The surface this nanobody covers is a patch of β-strands and adjoining loops, where aromatic and aliphatic side chains lie beside an arginine. It belongs to the Por secretion system C-terminal sorting domain-containing protein of Chishuiella changwenlii.

The target sequence, possibly one domain of that protein, is: MKHVILFLSFFILTLGTASAQSRFDQDKAPISLYPNPASVSFTVKFESPSKINTVAVYSIIGNEVMSKKYEGNSKLNFNIQSLKKGKYIVRVFNNDGSTETLSLIKN

The starting nanobody is: EVQLVESGGGLVQPGGSLRLSCAASGGISDNDDIGWFRQAPGKEREFVAAIYLFVKHTAYADSVKGRFTISADNSKNTAYLQMNSLKPEDTAVYYCAKSRGRGRYDWGQGTLVTVSS

Backbone model:
Amino acid sequence: MKHVILFLSFFILTLGTASAQSRFDQDKAPISLYPNPASVSFTVKFESPSKINTVAVYSIIGNEVMSKKYEGNSKLNFNIQSLKKGKYIVRVFNNDGSTETLSLIKN
Amino acid sequence: EVQLVESGGGLVQPGGSLRLSCAASGGISDNDDIGWFRQAPGKEREFVAAIYLFVKHTAYADSVKGRFTISADNSKNTAYLQMNSLKPEDTAVYYCAKSRGRGRYDWGQGTLVTVSS
Repeated sequence: MKHVILFLSFFILTLGTASAQSRFDQDKAPISLYPNPASVSFTVKFESPSKINTVAVYSIIGNEVMSKKYEGNSKLNFNIQSLKKGKYIVRVFNNDGSTETLSLIKN
Repeated sequence: EVQLVESGGGLVQPGGSLRLSCAASGGISDNDDIGWFRQAPGKEREFVAAIYLFVKHTAYADSVKGRFTISADNSKNTAYLQMNSLKPEDTAVYYCAKSRGRGRYDWGQGTLVTVSS
């Protein structure tokens, strides 16, 4: 009876610590952008896509140049053939109000 | 450290309106992200609305879209939440938050909104 109680107590403690670690580790961003630099187009790939609302491309002064709503795809492709050479900001807007920011270099 | 103070909460009947204010003592810059969140008794804090000043974008939770409007006046160091067509399920403590980046926020103390007949 003592050994069973100690085993159950140890199991409960490990569940508590695992829960605390998952809160700290869930901030990792599983989003990639390629190719970068890009000439004709680039792709944003999502590893965990269910939280995403919109992906938009901005000039370095904050003007939106294009955007796409997320519709369940694991990837979004952007045609940038018409954009001038330079640096752009790609921003991912999540349903919970959080954002991810990535840089794009257009050749 | 930025200090945020919410005001404008109170008791209102269903269908009524309230305007919440969030005064930021450290100011609001053109690069700030500012959000409103709420927490009902016994529930987790949830996202309500955000304004992303650099990119001139606003976002809303589905439950408030079309009824709530977020805005900011940088000259007054204040953000606002206009809440229209209020429902009993909107009852909560409302918190203003200003982003520090990477999902971190400075938080206000909260203002209570009660929607009840």

Numbering runs sequentially along each chain, without an antibody scheme. All structures and outcomes here are computed from models of the interface rather than measured.

At the start, the binder's CDR2 loop supplies Y52, F54, V55 and H57 to the interface. In CDR1, D33 forms a salt bridge with target R91, while framework residue F47 rests against target D96 and G97. Each variant makes one substitution in the incumbent, the best design so far.

What happens when binder H57, which lies against the ring of target F93, turns aliphatic through H57→I? The substitution is predicted to be strongly deleterious, and no reliable pose emerges. Isoleucine is more hydrophobic, but its branched shape may be a poor replacement for a flat, polar ring.

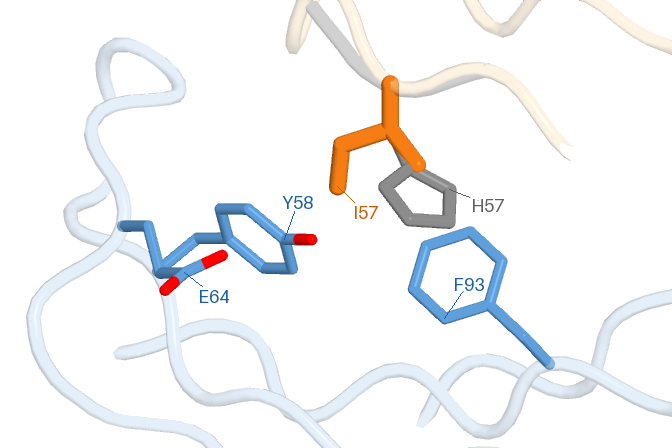
H57→I is laid onto the earlier pose, with the old side chain gray, the new one orange, and target Y58, E64 and F93 blue. Here and below, any dashes link polar atoms that lie close in one sampled model; only those that persist from model to model count as bonds in the text.

How does the binder respond to D33→L, which replaces the salt-bridge partner of target R91? This is computed to be highly unfavorable, and the binder's placement becomes uncertain. Leucine resembles aspartate in outline but has no charge, so it probably leaves the arginine without a partner.

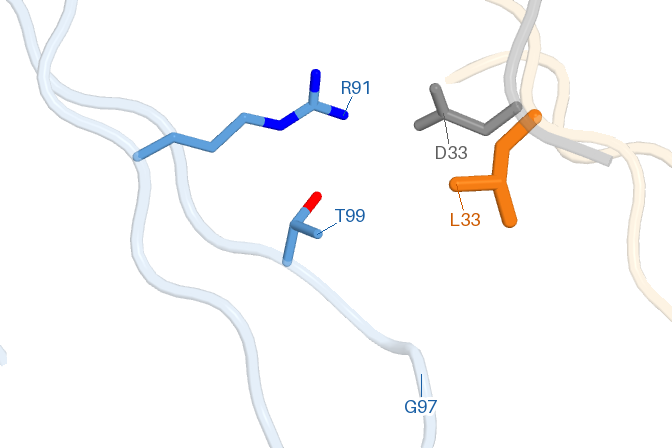
D33→L is overlaid on the earlier pose near target R91, G97 and T99.

What about H57→L, which offers target F93 a differently branched side chain in place of histidine? It is predicted to be very harmful, with no trustworthy pose. Since leucine and isoleucine fare alike, the likely issue is the loss of histidine's flatness or polarity, wherever the branch falls.

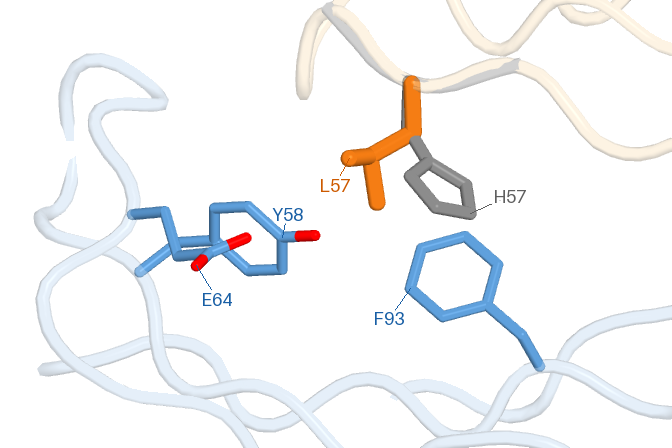
H57→L is shown on the earlier pose with target Y58, E64 and F93.

Binder V55 sits against target Y58, so what does an extra carbon do in V55→L? The change is computed to be strongly unfavorable. The complex is too uncertain to show new contacts, but one reading is that valine occupies a space with little room to spare.

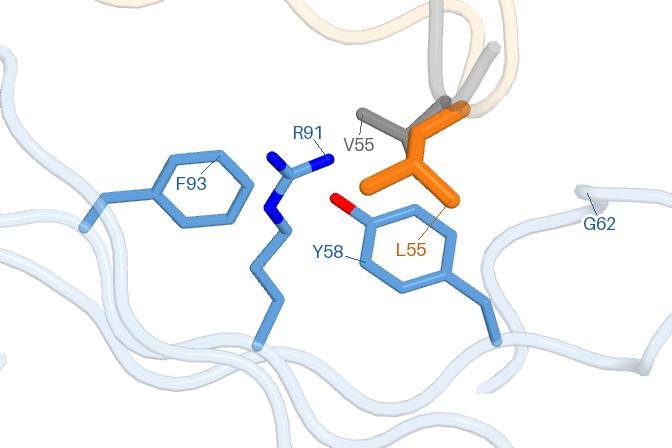
V55→L appears among target Y58, G62, R91 and F93.

And V55→I, which enlarges the residue touching target Y58 while keeping valine's branch near the backbone? This is predicted to be highly deleterious, again without a dependable pose. Preserving the branch is not enough, which suggests that size is the constraint.

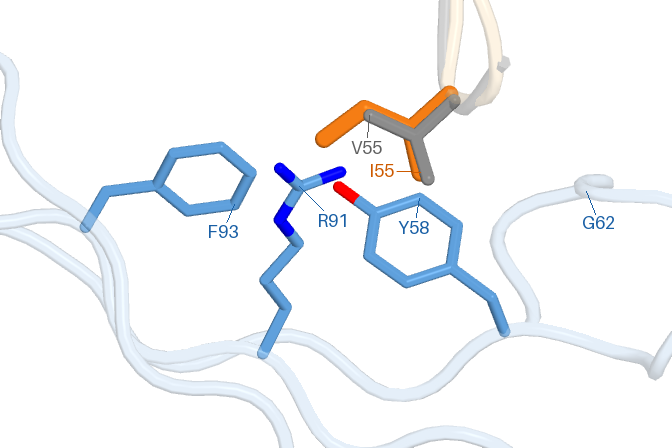
V55→I is laid onto the earlier pose beside target Y58, G62, R91 and F93.

What follows from D33→A, which trims the partner of target R91 to a methyl group? The variant is predicted to be very harmful and cannot be placed with confidence. A small side chain does as poorly as the bulkier leucine, pointing to the missing carboxylate as the shared cause.

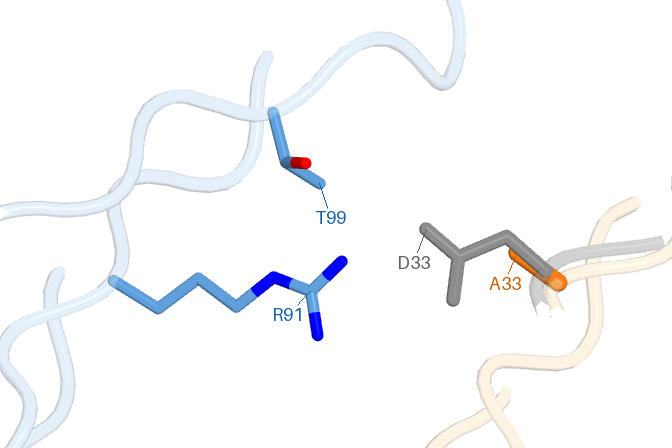
D33→A is overlaid on the earlier pose with target R91 and T99.

Binder F54 nestles against I61 and G62 in a target loop and I89 in a strand. How does F54→R fare there? It is computed to be highly unfavorable, leaving no credible pose. These neighbors offer mostly nonpolar surface, which probably cannot repay the cost of stripping water from a charged group.

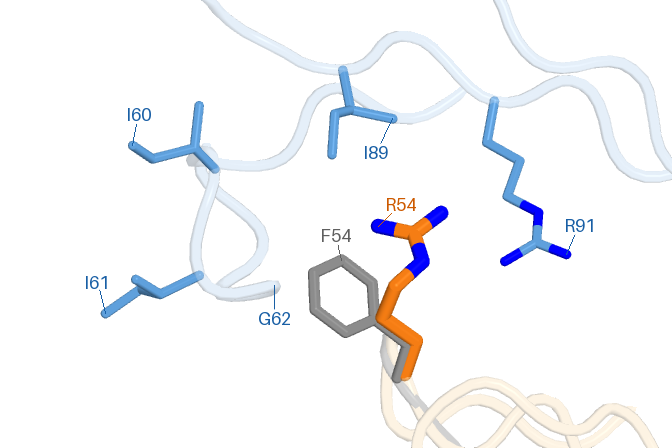
F54→R is shown on the earlier pose among target I60, I61, G62, I89 and R91.

Also in CDR2, K56 only grazes target I61 and N63. What does K56→R do? It is predicted to be beneficial, and this variant becomes the incumbent. The pose shifts, and R56 forms a hydrogen bond with target N63. Both side chains are positive, so the gain plausibly comes from arginine's longer reach and its spread of hydrogen-bond donors.

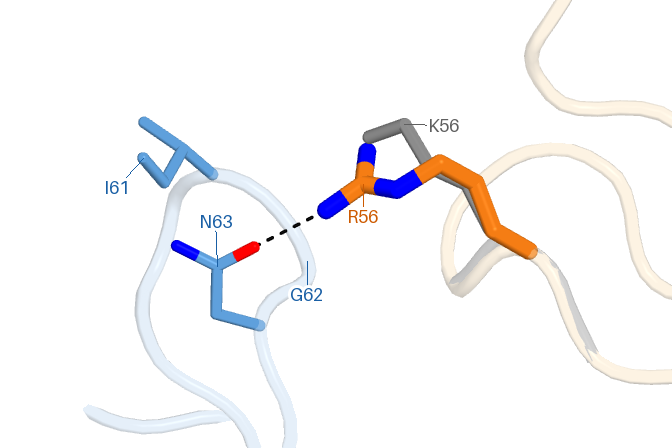
K56→R is shown near target I61, G62 and N63, with the old binder laid onto the new pose.

With R56 carried forward, what comes of V55→Y, which puts a ring where valine meets target Y58? The substitution is predicted to be strongly deleterious. In a shifted pose, Y55 touches target Y58, I89, R91 and F93, while binder F47 gains contact with target N95 and binder H57 with target T54. These added contacts do not explain the result. The ring may crowd the site, in keeping with the other enlargements of this valine.

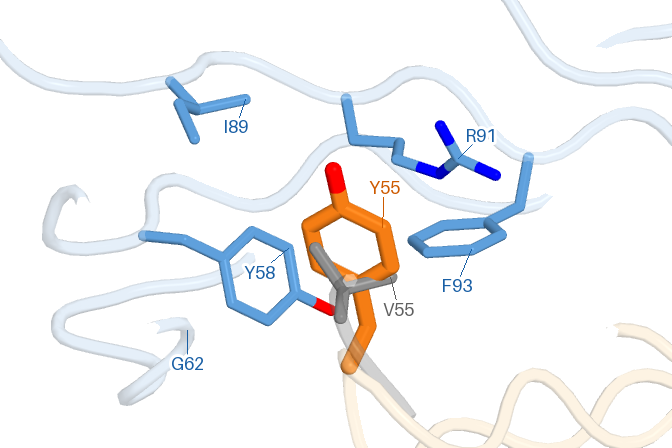
V55→Y appears with target Y58, G62, I89, R91 and F93.

What if F54→Q sets a neutral amide where the binder's ring meets target I61, G62 and I89? This is computed to be very unfavorable, and the pose is unresolved. Charge therefore seems not to be the whole difficulty at this position, since an uncharged polar group also suits it poorly.

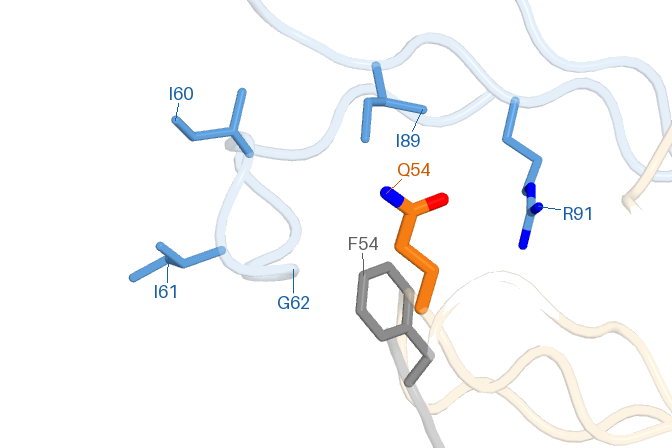
F54→Q is drawn beside target I60, I61, G62, I89 and R91.

How does F54→L compare, keeping the residue against target I61, G62 and I89 hydrophobic? It is predicted to be very harmful, with no reliable arrangement of the two chains. Hydrophobicity alone appears insufficient, perhaps because leucine cannot span loop and strand as a broad ring does.

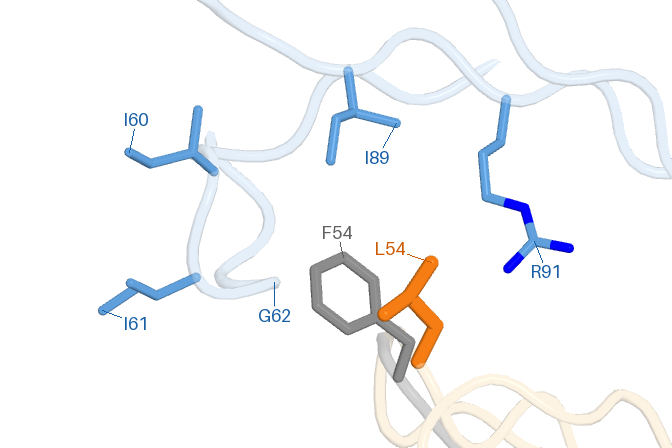
F54→L is overlaid on the earlier pose with target I60, I61, G62, I89 and R91.

Binder Y52 lies against target F93 and T99 and hydrogen-bonds to the backbone of target G97. What is the effect of Y52→F? It is computed to be strongly unfavorable, and no convincing pose results. Only the hydroxyl is removed, so its bond to the backbone probably helps fix CDR2 in place.

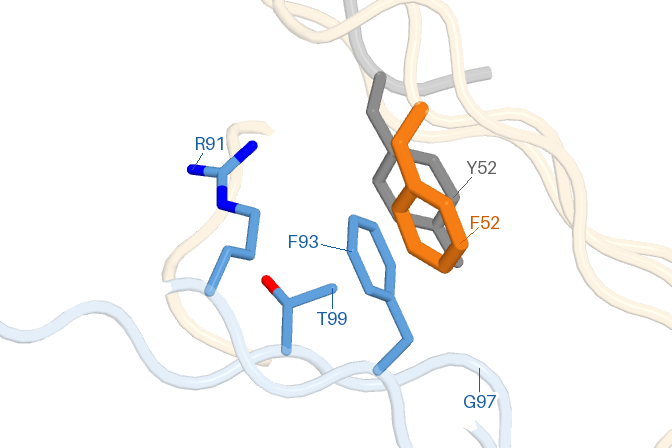
Y52→F appears with target R91, F93, G97 and T99.

What does H57→R bring to the binder position that touches target F93? It is predicted to be helpful, and the new incumbent carries both R56 and R57. The pose adjusts, with R57 keeping the contact with target F93 and reaching target T54 as well. Arginine ends in a flat, nitrogen-rich group, so it may preserve a feature of histidine that leucine and isoleucine lack, while adding length.

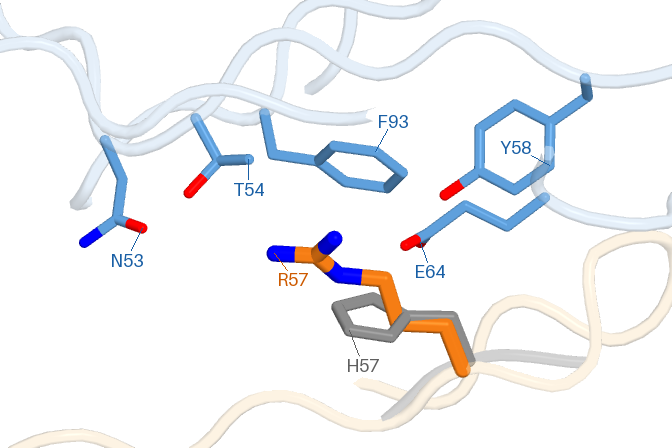
H57→R is drawn among target N53, T54, Y58, E64 and F93.

On this new background, Y52 still touches target F93 and T99 and bonds to the G97 backbone. How does Y52→F fare now? It is again predicted to be highly deleterious, without a dependable pose. The extra contact made by binder R57 apparently cannot stand in for the hydroxyl.

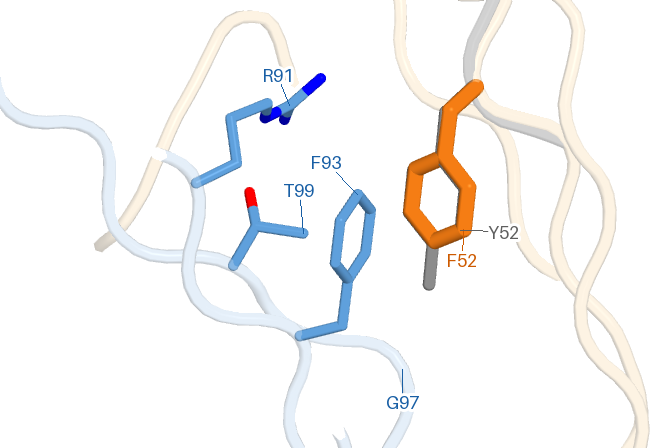
Y52→F is laid onto the earlier pose near target R91, F93, G97 and T99.

What happens with R57→P, which puts proline where arginine meets target T54 and F93? It is computed to be highly unfavorable, and the binder has no well-defined placement. Proline lacks arginine's reach and restricts the backbone, and either could disturb this end of CDR2.

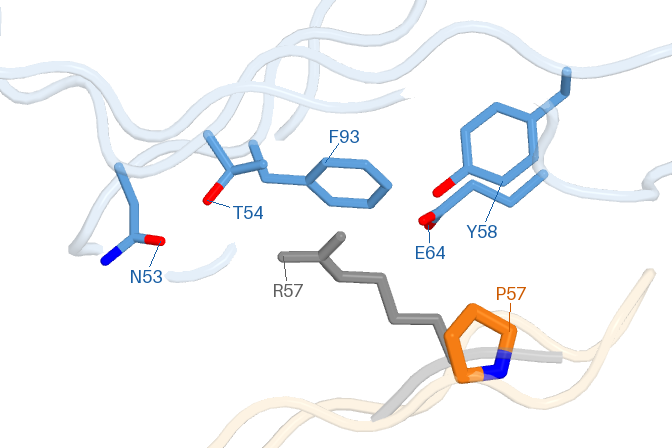
R57→P is shown on the earlier pose with target N53, T54, Y58, E64 and F93.

What about F54→Y, which adds a hydroxyl to the ring resting on target I61, G62 and I89? This is predicted to be harmful, though less severely than the earlier substitutions here. Y54 hydrogen-bonds to the backbone of target I60 and stays against G62 and I89, but the pose shifts, the packing against target I61 goes, and binder R57 loses target T54. The new bond seems not to repay the disturbed packing.

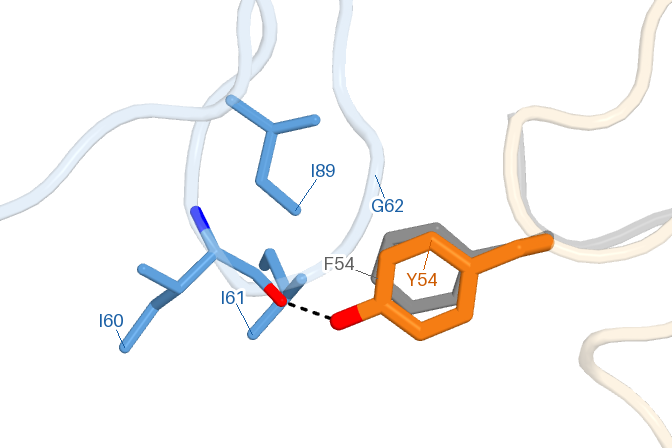
F54→Y appears beside target I60, I61, G62 and I89.

How does R57→S fare, placing a small polar residue where arginine touches target T54 and F93? It is predicted to be strongly deleterious and yields no trustworthy pose. Serine imposes none of proline's backbone restriction, so the position probably needs a sizable flat group, with polarity alone falling short.

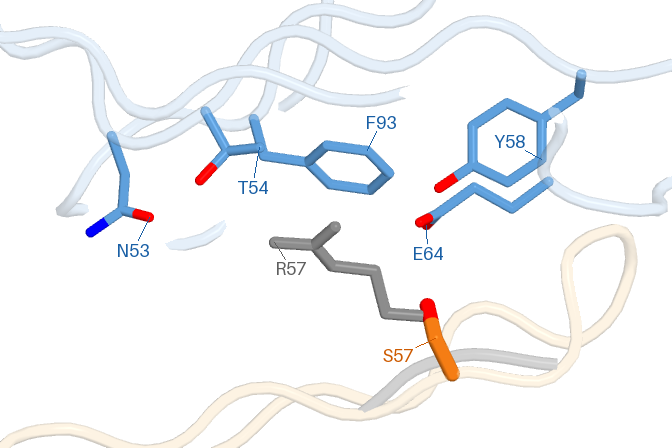
R57→S is overlaid on the earlier pose among target N53, T54, Y58, E64 and F93.

With both arginines present, what does F54→Q do to the position contacting target I61, G62 and I89? It is once more computed to be very unfavorable. This time a shifted pose is available, in which Q54 merely brushes target G62 and I89. Binder D33 gains a hydrogen bond to target T99, while binder R57 loses target T54. Removing the ring seems to loosen the local fit and alter contacts elsewhere.

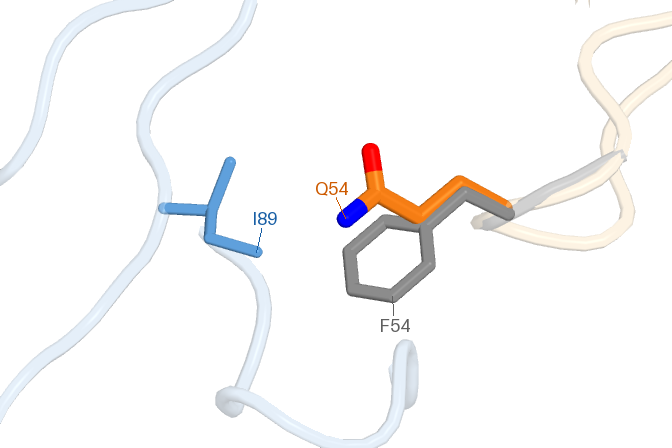
F54→Q is shown beside target I89, with the old binder laid onto the new pose.

In CDR3, binder S99 makes no consistent contact with the target. What does S99→M change? It is predicted to be beneficial, and M99 joins the two arginines in the incumbent. The pose shifts, yet methionine only skims target G97, too little contact to explain the gain. It may help indirectly by supporting the binder's own loops.

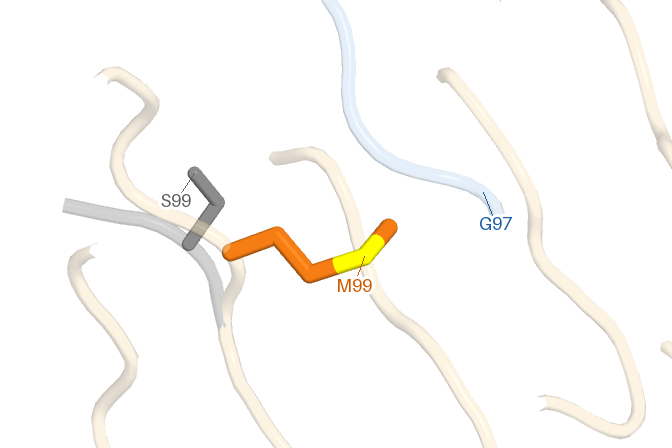
S99→M is shown near target G97, with the old binder laid onto the new pose.

The best design overall combines K56→R, H57→R and S99→M, and is computed to be far more favorable than the start. Its sequence is: EVQLVESGGGLVQPGGSLRLSCAASGGISDNDDIGWFRQAPGKEREFVAAIYLFVRRTAYADSVKGRFTISADNSKNTAYLQMNSLKPEDTAVYYCAKMRGRGRYDWGQGTLVTVSS

Its confidently modelled interface retains the original contacts of binder D33, F47, Y52, F54 and V55. Binder R56 hydrogen-bonds to target N63 and the backbone of G62, while binder R57 lies against target T54 and F93.

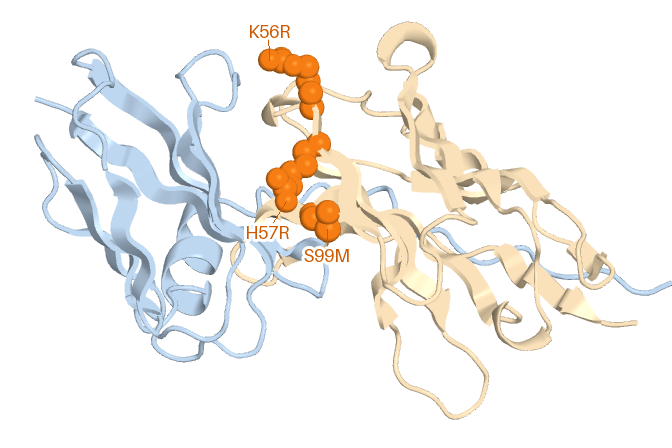
The final complex has the target in pale blue, the binder in pale orange, and the side chains that differ from the start as orange spheres.

What, then, does this target want from a binder? The predictions favor an interface carried by CDR2 and supported by an aspartate at binder position 33 opposite target R91. Within CDR2, they favor tyrosine at 52 for its hydroxyl, phenylalanine at 54 for the nonpolar patch around target I61 and I89, and a compact valine at 55 against target Y58. Arginine is preferred at 56, where it can donate hydrogen bonds to the target loop, and at 57, where it spans target T54 and F93. Methionine is favored over serine at binder position 99, for reasons the contacts leave open.

The predictions argue against removing the charge at binder position 33 or the hydroxyl at 52, using polar or aliphatic side chains at 54, enlarging 55, and putting aliphatic residues, proline or serine at 57. They favor added contacts that leave the existing fit intact.